Substitutions in a nanobody modeled against ribosomal protein uS5 alanine N-acetyltransferase

The starting design is a nanobody that sits on the Pseudomonadota enzyme [ribosomal protein uS5]-alanine N-acetyltransferase, mainly across a loop and neighboring strands. All structures and binding effects here are computed estimates that await experimental testing.

Target sequence: MSPIQITTPRLLLDIVSPENAHLLAAWDDQNRRHLAPWEPVRDLEWYAPESYTQRQQQALTQFAAGTALPLVLHDRLSGDIVGRCNYSNIVRGPFLACNLGYSLAAAWQGKGLMAEALKAANNYVFNELGLHRIMAAYMPANTRSARLLARLGFEREGLARSYLCIAGQWEDHVLTALINPGAGRV

Starting design: QVQLQESGGGLVQAGGSLRLSCAASGRTSNIKGMGWFRQAPGKEREFVAAVFILIGRTYNADSVKGRFTISRDNAKNTVSLQMNSLKPEDTAVYYCAAAQYDDDTGTTKEYWGQGTQVTVSS

A model of the two together, with the target as the first chain:
């Protein structure tokens, strides 16, 4: 099976790889502090090197089963990890939808890179995977995510109370979705 | 800093082949990736192909997939671009580029060659 490669003007998006687990671990270590306010608390074992390898192998299994699309964002020339975007909980049949999560390295913020990546990845999800709907959620205080998702055409659908435990507290999230413009009636 | 020198450009008929080469010289340590971009008259520079040096993986733009192959000489900081089944649309100046990590500043910088002209006649 050929590896998936999605190219943009500045990025290469490809599927996670067990061979690159140590690079992802290093990336997480460098970015943990600025991402922590927006992410669940993890125990020490989650950050162990062998756990990264196992999680990448699990992600590949989910991709092969068609239930996830776990992408890593690379600078197209250097190969440096810029961030991640993960489409999970892909369910087909009459649902044809998934959940989107993403994170960007602090050093790469403010350059429009996540918008560039998600525009291309969303097109892949709609056109190649045939999904109808992409769901994304953000904490109300996360104005960066709010602006990004709005720019990409996501529309608010509601507020999920106590949606996720983030940084040790149950946090409300704004629920949004993006509907495939080419797959059905408006 | 690294210095890049392209070679191998020229004029070729549609359907033909060319092989571009790019040699890195000067300070060549900490090169993370090397690749090819092209710019046609009146258009923006676009990605063609790259190799990430550490892992050896190669990537091609969709427009050249199956026709162009980037390769790296394992013994040298040299990359080549084999261009087959050339079309008039491939006419452009082809630039070699490298991403190099600078230990002193902790940043990665891009370096570019002067370019080599490829012209594909119909």
């Amino acid at each position: 099976m050929s590896p998936i490669q999605i190219t943009t003007p500045r990025l290469l998006l490809d599927i996670v790889s067990p061979e690159n687990a140590h690079l992802l671990a290093a990336w997480d270590d460098q970015n943990r502090r600025h991402l922590a306010p927006w992410e669940p608390v993890r125990d020490l074992e989650w950050y162990a090197p062998e756990s990264y390898t196992q999680r990448q192998q699990q992600a590949l299994t989910q991709f092969a089963a068609g239930t996830a699309l776990p992408l890593v964002l690379h600078d197209r020339l250097s190969g440096d990890i810029v961030g991640r975007c993960n489409y999970s909980n892909i369910v087909r049949g009459p649902f044809l939808a998934c959940n989107l999560g993403y994170s960007l390295a602090a050093a790469w913020q403010g350059k429009g890179l996540m918008a560039e990546a998600l525009k291309a990845a969303n097109n892949y999800v709609f056109n190649e995977l045939g999904l109808h709907r992409i769901m994304a959620a953000y904490m109300p205080a996360n104005t960066r995510s709010a602006r990004l998702l709005a720019r990409l055409g996501f529309e608010r659908e509601g507020l999920a109370r106590s949606y996720l435990c983030i940084a040790g507290q149950w946090e409300d999230h704004v629920l949004t979705a993006l509907i495939n413009p080419g797959a059905g009636r408006v | 800093q690294v210095q890049l020198q392209e070679s191998g450009g020229g004029l070729v008929q549609a359907g033909g082949s060319l092989r571009l080469s790019c040699a890195a010289s000067g300070r060549t340590s900490n090169i993370k990736g090397m690749g090819w971009f092209r710019q046609a008259p009146g258009k923006e520079r676009e990605f063609v192909a790259a190799v990430f040096i550490l892992i050896g993986r190669t990537y091609n733009a969709d427009s050249v997939k199956g026709r162009f192959t980037i390769s790296r000489d394992n013994a040298k900081n040299t990359v080549s671009l084999q261009m087959n089944s050339l079309k008039p649309e491939d006419t452009a100046v082809y630039y070699c580029a490298a991403a190099q990590y600078d230990d002193d500043t902790g940043t990665t910088k891009e370096y570019w060659g002067q370019g080599t002209q490829v012209t594909v006649s119909s």

Numbering is sequential along each chain, without an antibody scheme. In the binder's CDR2, F52 lies against target L12, H74 and the R76–G79 loop segment, while R57 and Y59 engage target D14. CDR1 residue K32 forms a salt bridge with target D80, and CDR3 residues A97 and A99 rest on target L77. Each round modifies the template, the best design so far, and all substitutions are in the binder.

Round 1 combines K32H and I55S. The predicted binding outlook is strongly negative, and no reliable pose emerges. Histidine is shorter than lysine and mostly uncharged, so it probably cannot maintain the salt bridge to target D80. Serine also removes hydrophobic bulk from CDR2, near target N20.

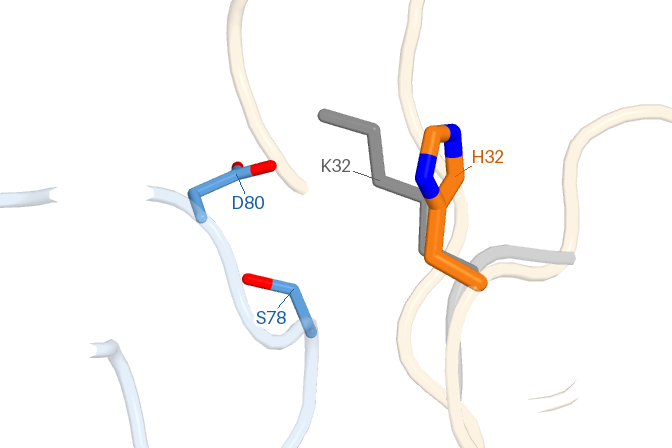
K32H, laid onto the earlier pose near target S78 and D80, with the old side chain gray, the new one orange and target residues blue. Each close-up shows one of several predicted models, with close polar atoms joined by dashes; the description keeps to bonds found in a majority of the models.

Round 2 introduces F52I and T108N. Versus the template, this variant is predicted to be the stronger binder. I52 retains packing on target L12 and L77–G79 but gives up H74 and R76, and framework F47 gains target T7 and L12. The smaller side chain may let the surfaces settle together. In CDR3, N108 hydrogen-bonds to target S78 and D80, which threonine only grazed. Either substitution could be responsible, and both enter the template.

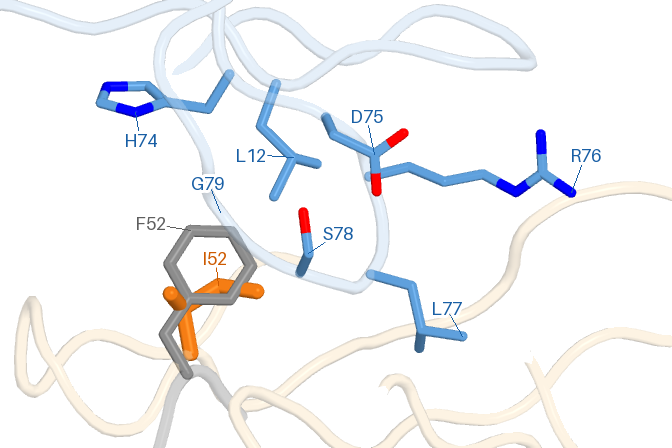
F52I beside target L12 and H74–G79.

With G33S and N108F in round 3, binding is expected to fall sharply relative to the template, and the binder cannot be placed with confidence. Phenylalanine cannot reproduce the hydrogen bonds from N108 to target S78 and D80. Serine may also crowd CDR1 near target L77.

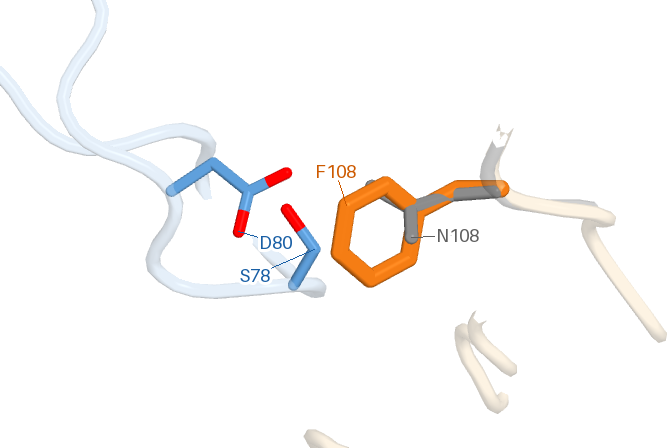
N108F, laid onto the earlier pose near target S78 and D80.

Upon G35S and Y59F in round 4, the complex is predicted to form less readily. F59 still packs on target Q5, L12 and D14 and adds T7, but lacks the hydroxyl that bonded to D14, a plausible cost. S35, like glycine, only skims target L77, while binder I52 and A97 lose their packing there.

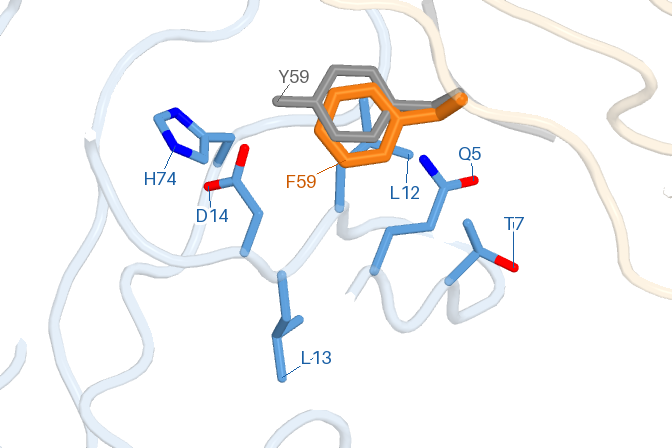
Y59F near target Q5, T7, L12 and D14.

When K32L and N108V are modeled in round 5, the complex is greatly destabilized and has no dependable pose. Both replace polar partners of target D80 with hydrocarbon, which would leave its carboxylate poorly compensated.

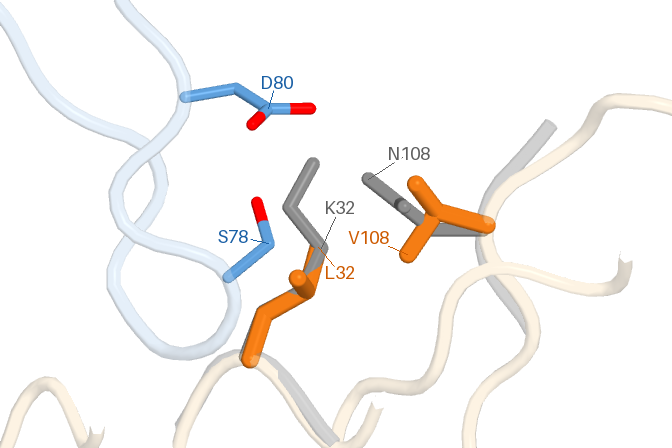
K32L and N108V, laid onto the earlier pose near target S78 and D80.

Round 6 pairs G35K with Y59V. The computed outlook for binding is very unfavorable, with no convincing placement. Valine has neither the ring that covered target Q5 and L12 nor the hydroxyl for D14. Lysine puts a long, charged chain in CDR1, close to hydrophobic target L77.

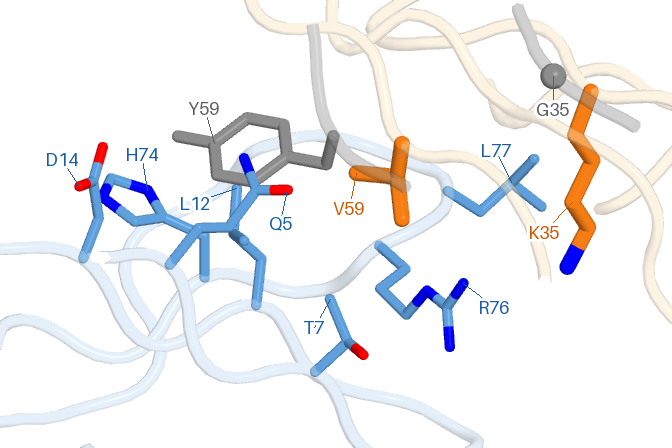
Y59V and G35K with target Q5, L12, D14 and L77.

Round 7 introduces A98F and N108T. This variant is predicted to bind more strongly than the template, although the contacts do not explain why. F98 has little contact with target L77, as did alanine. The restored T108 gives up the hydrogen bonds to target S78 and D80, and binder A97 loses its packing on L77. Phenylalanine might support the shape of CDR3, but its effect is not isolated. Both substitutions are carried forward.

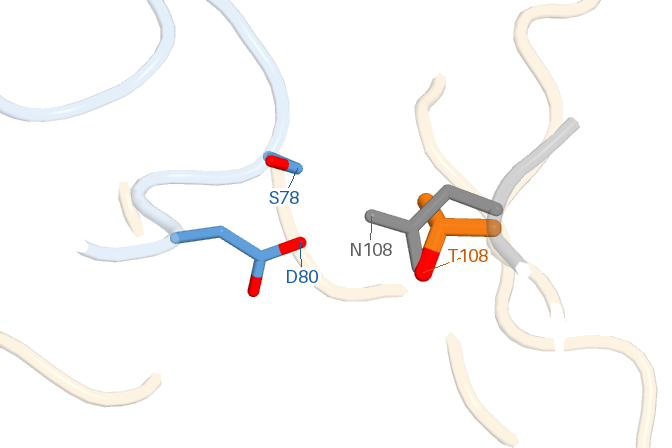
N108T beside target S78 and D80.

Once L54I and A97M are made in round 8, expected binding drops far below that of the template, and the pose becomes uncertain. L54 in CDR2 packed on target helix residue L23, a fit that isoleucine's different branching may disturb. Methionine may be too large for the space beside target L77.

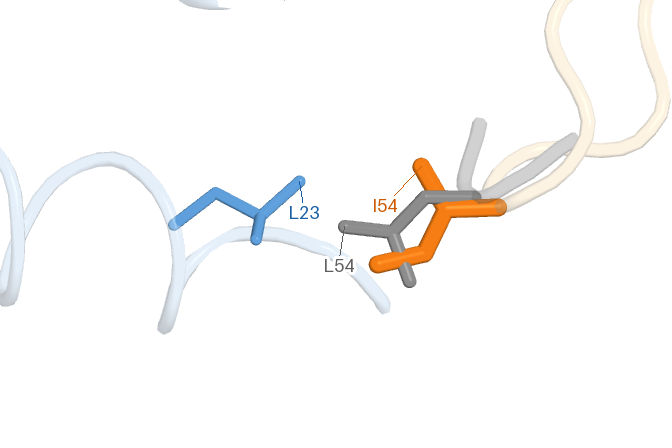
L54I, laid onto the earlier pose near target L23.

Upon I52F and T108V in round 9, the modeled complex forms much less readily. F52 regains target H74 and R76, but binder F47 loses target L12, and binder R57 loses its hydrogen bond to the target I15 backbone. This fits the idea that the ring displaces its neighbors. Valine also removes a hydroxyl near target S78 and D80, so the cause may be shared.

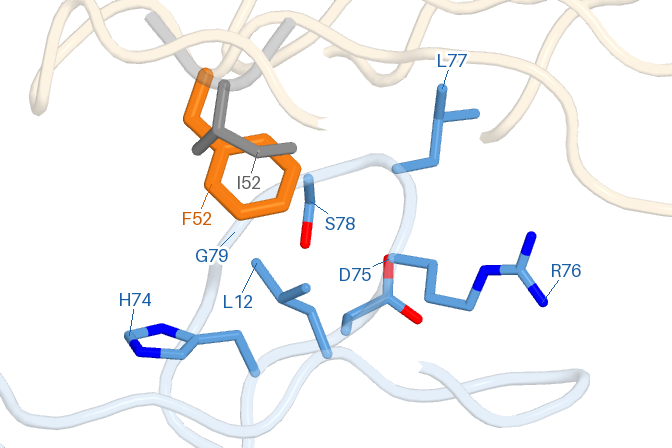
I52F beside target L12 and H74–G79.

When K32R and I52V are modeled in round 10, the complex is destabilized. Arginine preserves the salt bridge to target D80 and the packing on S78. Valine, however, loses target L12 and only brushes the loop, suggesting that it underfills the site. Binder R57 again loses its bond to target I15.

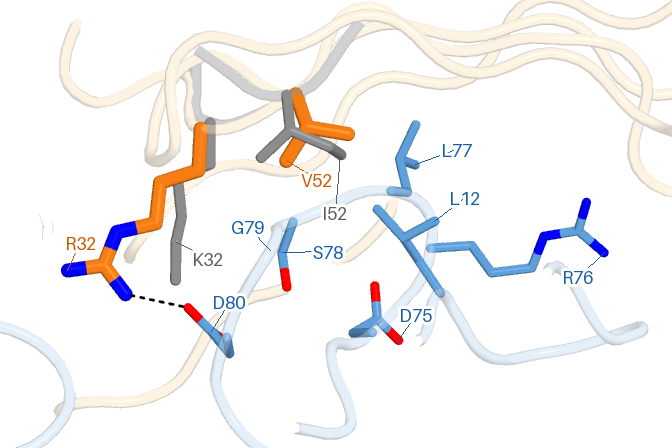
I52V and K32R with target L12 and R76–D80.

Round 11 combines R57W and Y59G, and its predicted effect on binding is negative. W57 packs on target Q5 and L12 and hydrogen-bonds to Q5, while G59 makes no lasting contact. Target D14 thus loses both its salt bridge and its hydrogen bond, for which the tryptophan apparently cannot compensate.

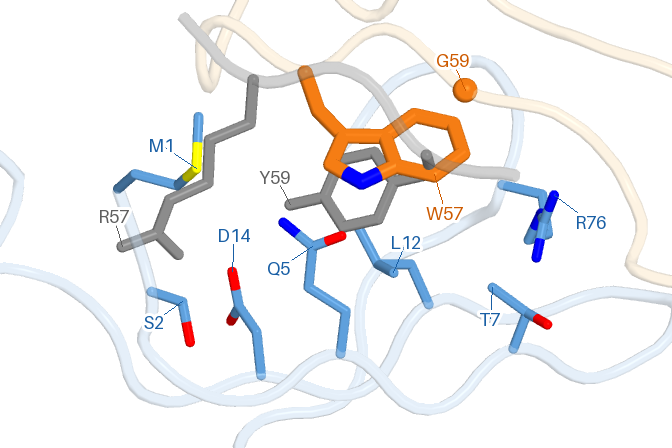
R57W and Y59G near target Q5, L12 and D14.

In round 12, the L54V and Y59N variant is expected to be a weaker binder than the template. Valine no longer reaches target L23. N59 hydrogen-bonds to target R76 instead of engaging Q5, L12 and D14, and binder F47 loses target T7 and L12. The new polar bonds seem a poor exchange for this packing.

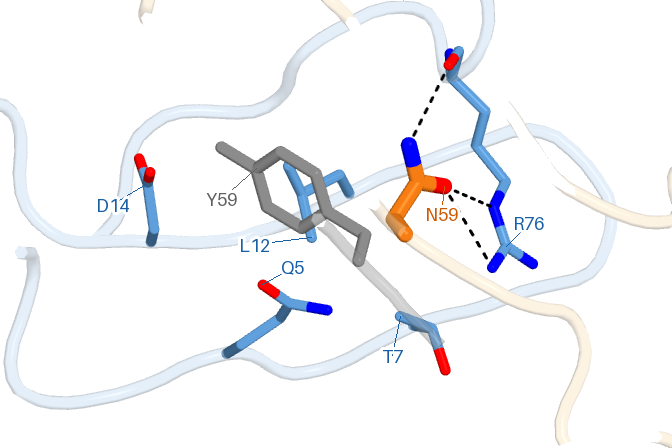
Y59N with target Q5, L12, D14 and R76.

With L54F and Y59Q in round 13, binding is expected to decrease greatly. F54 keeps target L23 and adds N20 and G79. Q59 packs on target L12 and R76 and bonds to the R76 backbone, but leaves D14. Binder F47 and I52 both lose target L12, suggesting a disrupted hydrophobic center.

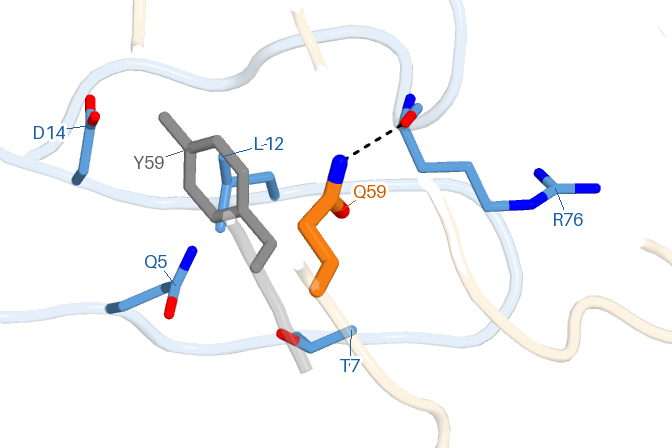
Y59Q with target Q5, L12, D14 and R76.

Upon L54K and A99K in round 14, the complex is predicted to form far less readily. Both lysines retain the earlier packing, and K54 and K99 add salt bridges to target D80 and D75, respectively. Binder E110 also no longer sits close to the like-charged D75, although binder R57 loses its bond to target I15. The contacts hardly account for so large a decline; the cost of stripping water from the lysines may contribute.

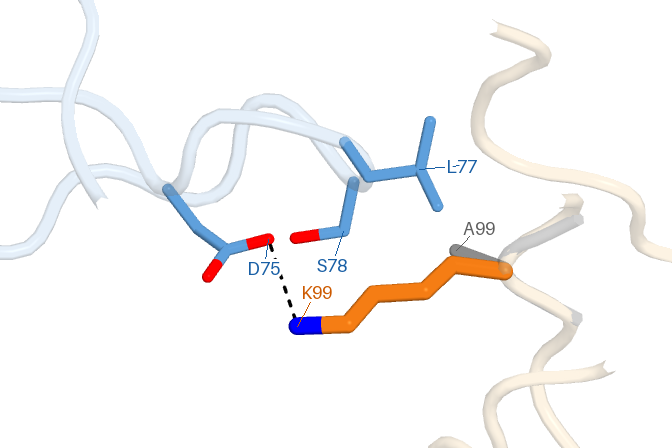
A99K beside target D75, L77 and S78.

When K32M and G33L are modeled in round 15, the complex is severely destabilized and its pose is unresolved. Methionine approximates lysine's shape but has no charge to offer target D80. Leucine adds bulk near target L77, where the binder had only glycine.

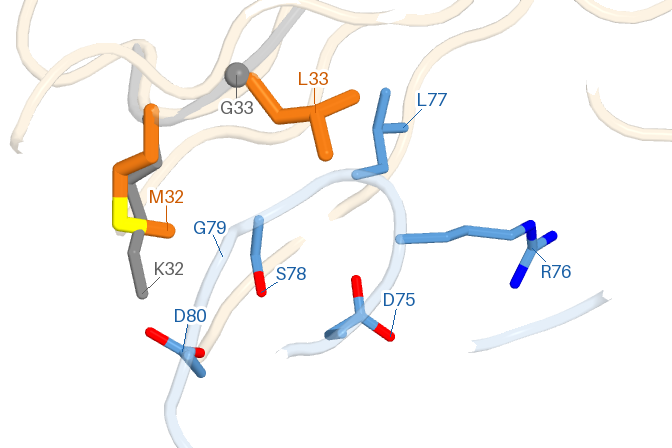
K32M and G33L, laid onto the earlier pose near target D75–D80.

The best design overall comes from round 7 and differs from the start by F52I and A98F. It has a confidently modeled interface and is predicted to bind far better than the starting design.

Final design: QVQLQESGGGLVQAGGSLRLSCAASGRTSNIKGMGWFRQAPGKEREFVAAVIILIGRTYNADSVKGRFTISRDNAKNTVSLQMNSLKPEDTAVYYCAFAQYDDDTGTTKEYWGQGTQVTVSS

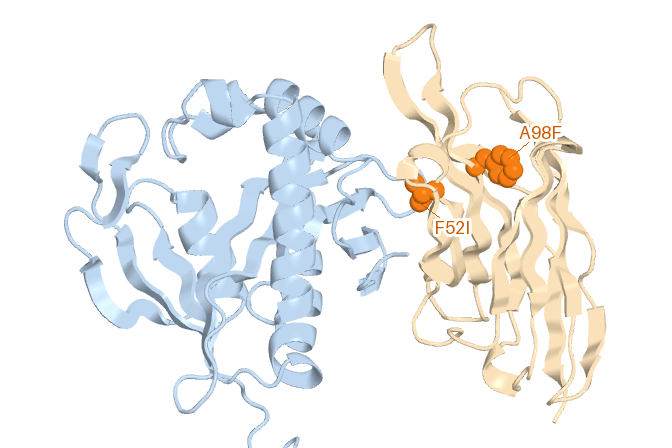
The final complex, with the target pale blue, the binder pale orange and side chains that differ from the start as orange spheres.

Because substitutions came in pairs, the preferences at single positions remain inferences. For this target, the predictions favor a hydrophobic center with polar partners for the flanking aspartates. Binder F47 and a medium-sized I52 cover target L12, with I52 and A99 on L77 and S78, and L54 on L23. Target D14 is best served by R57 and by Y59, which supplies both a ring and a hydroxyl. Target D80 favors a positive charge at binder position 32, with a small polar residue nearby at 108. F98 is worth retaining, though its role is unclear. The predictions disfavor neutral residues at 32, hydrophobic ones at 108, replacement of L54 or Y59, enlargement of G33, G35 or A97, and lysines added at packing positions, even when they form salt bridges.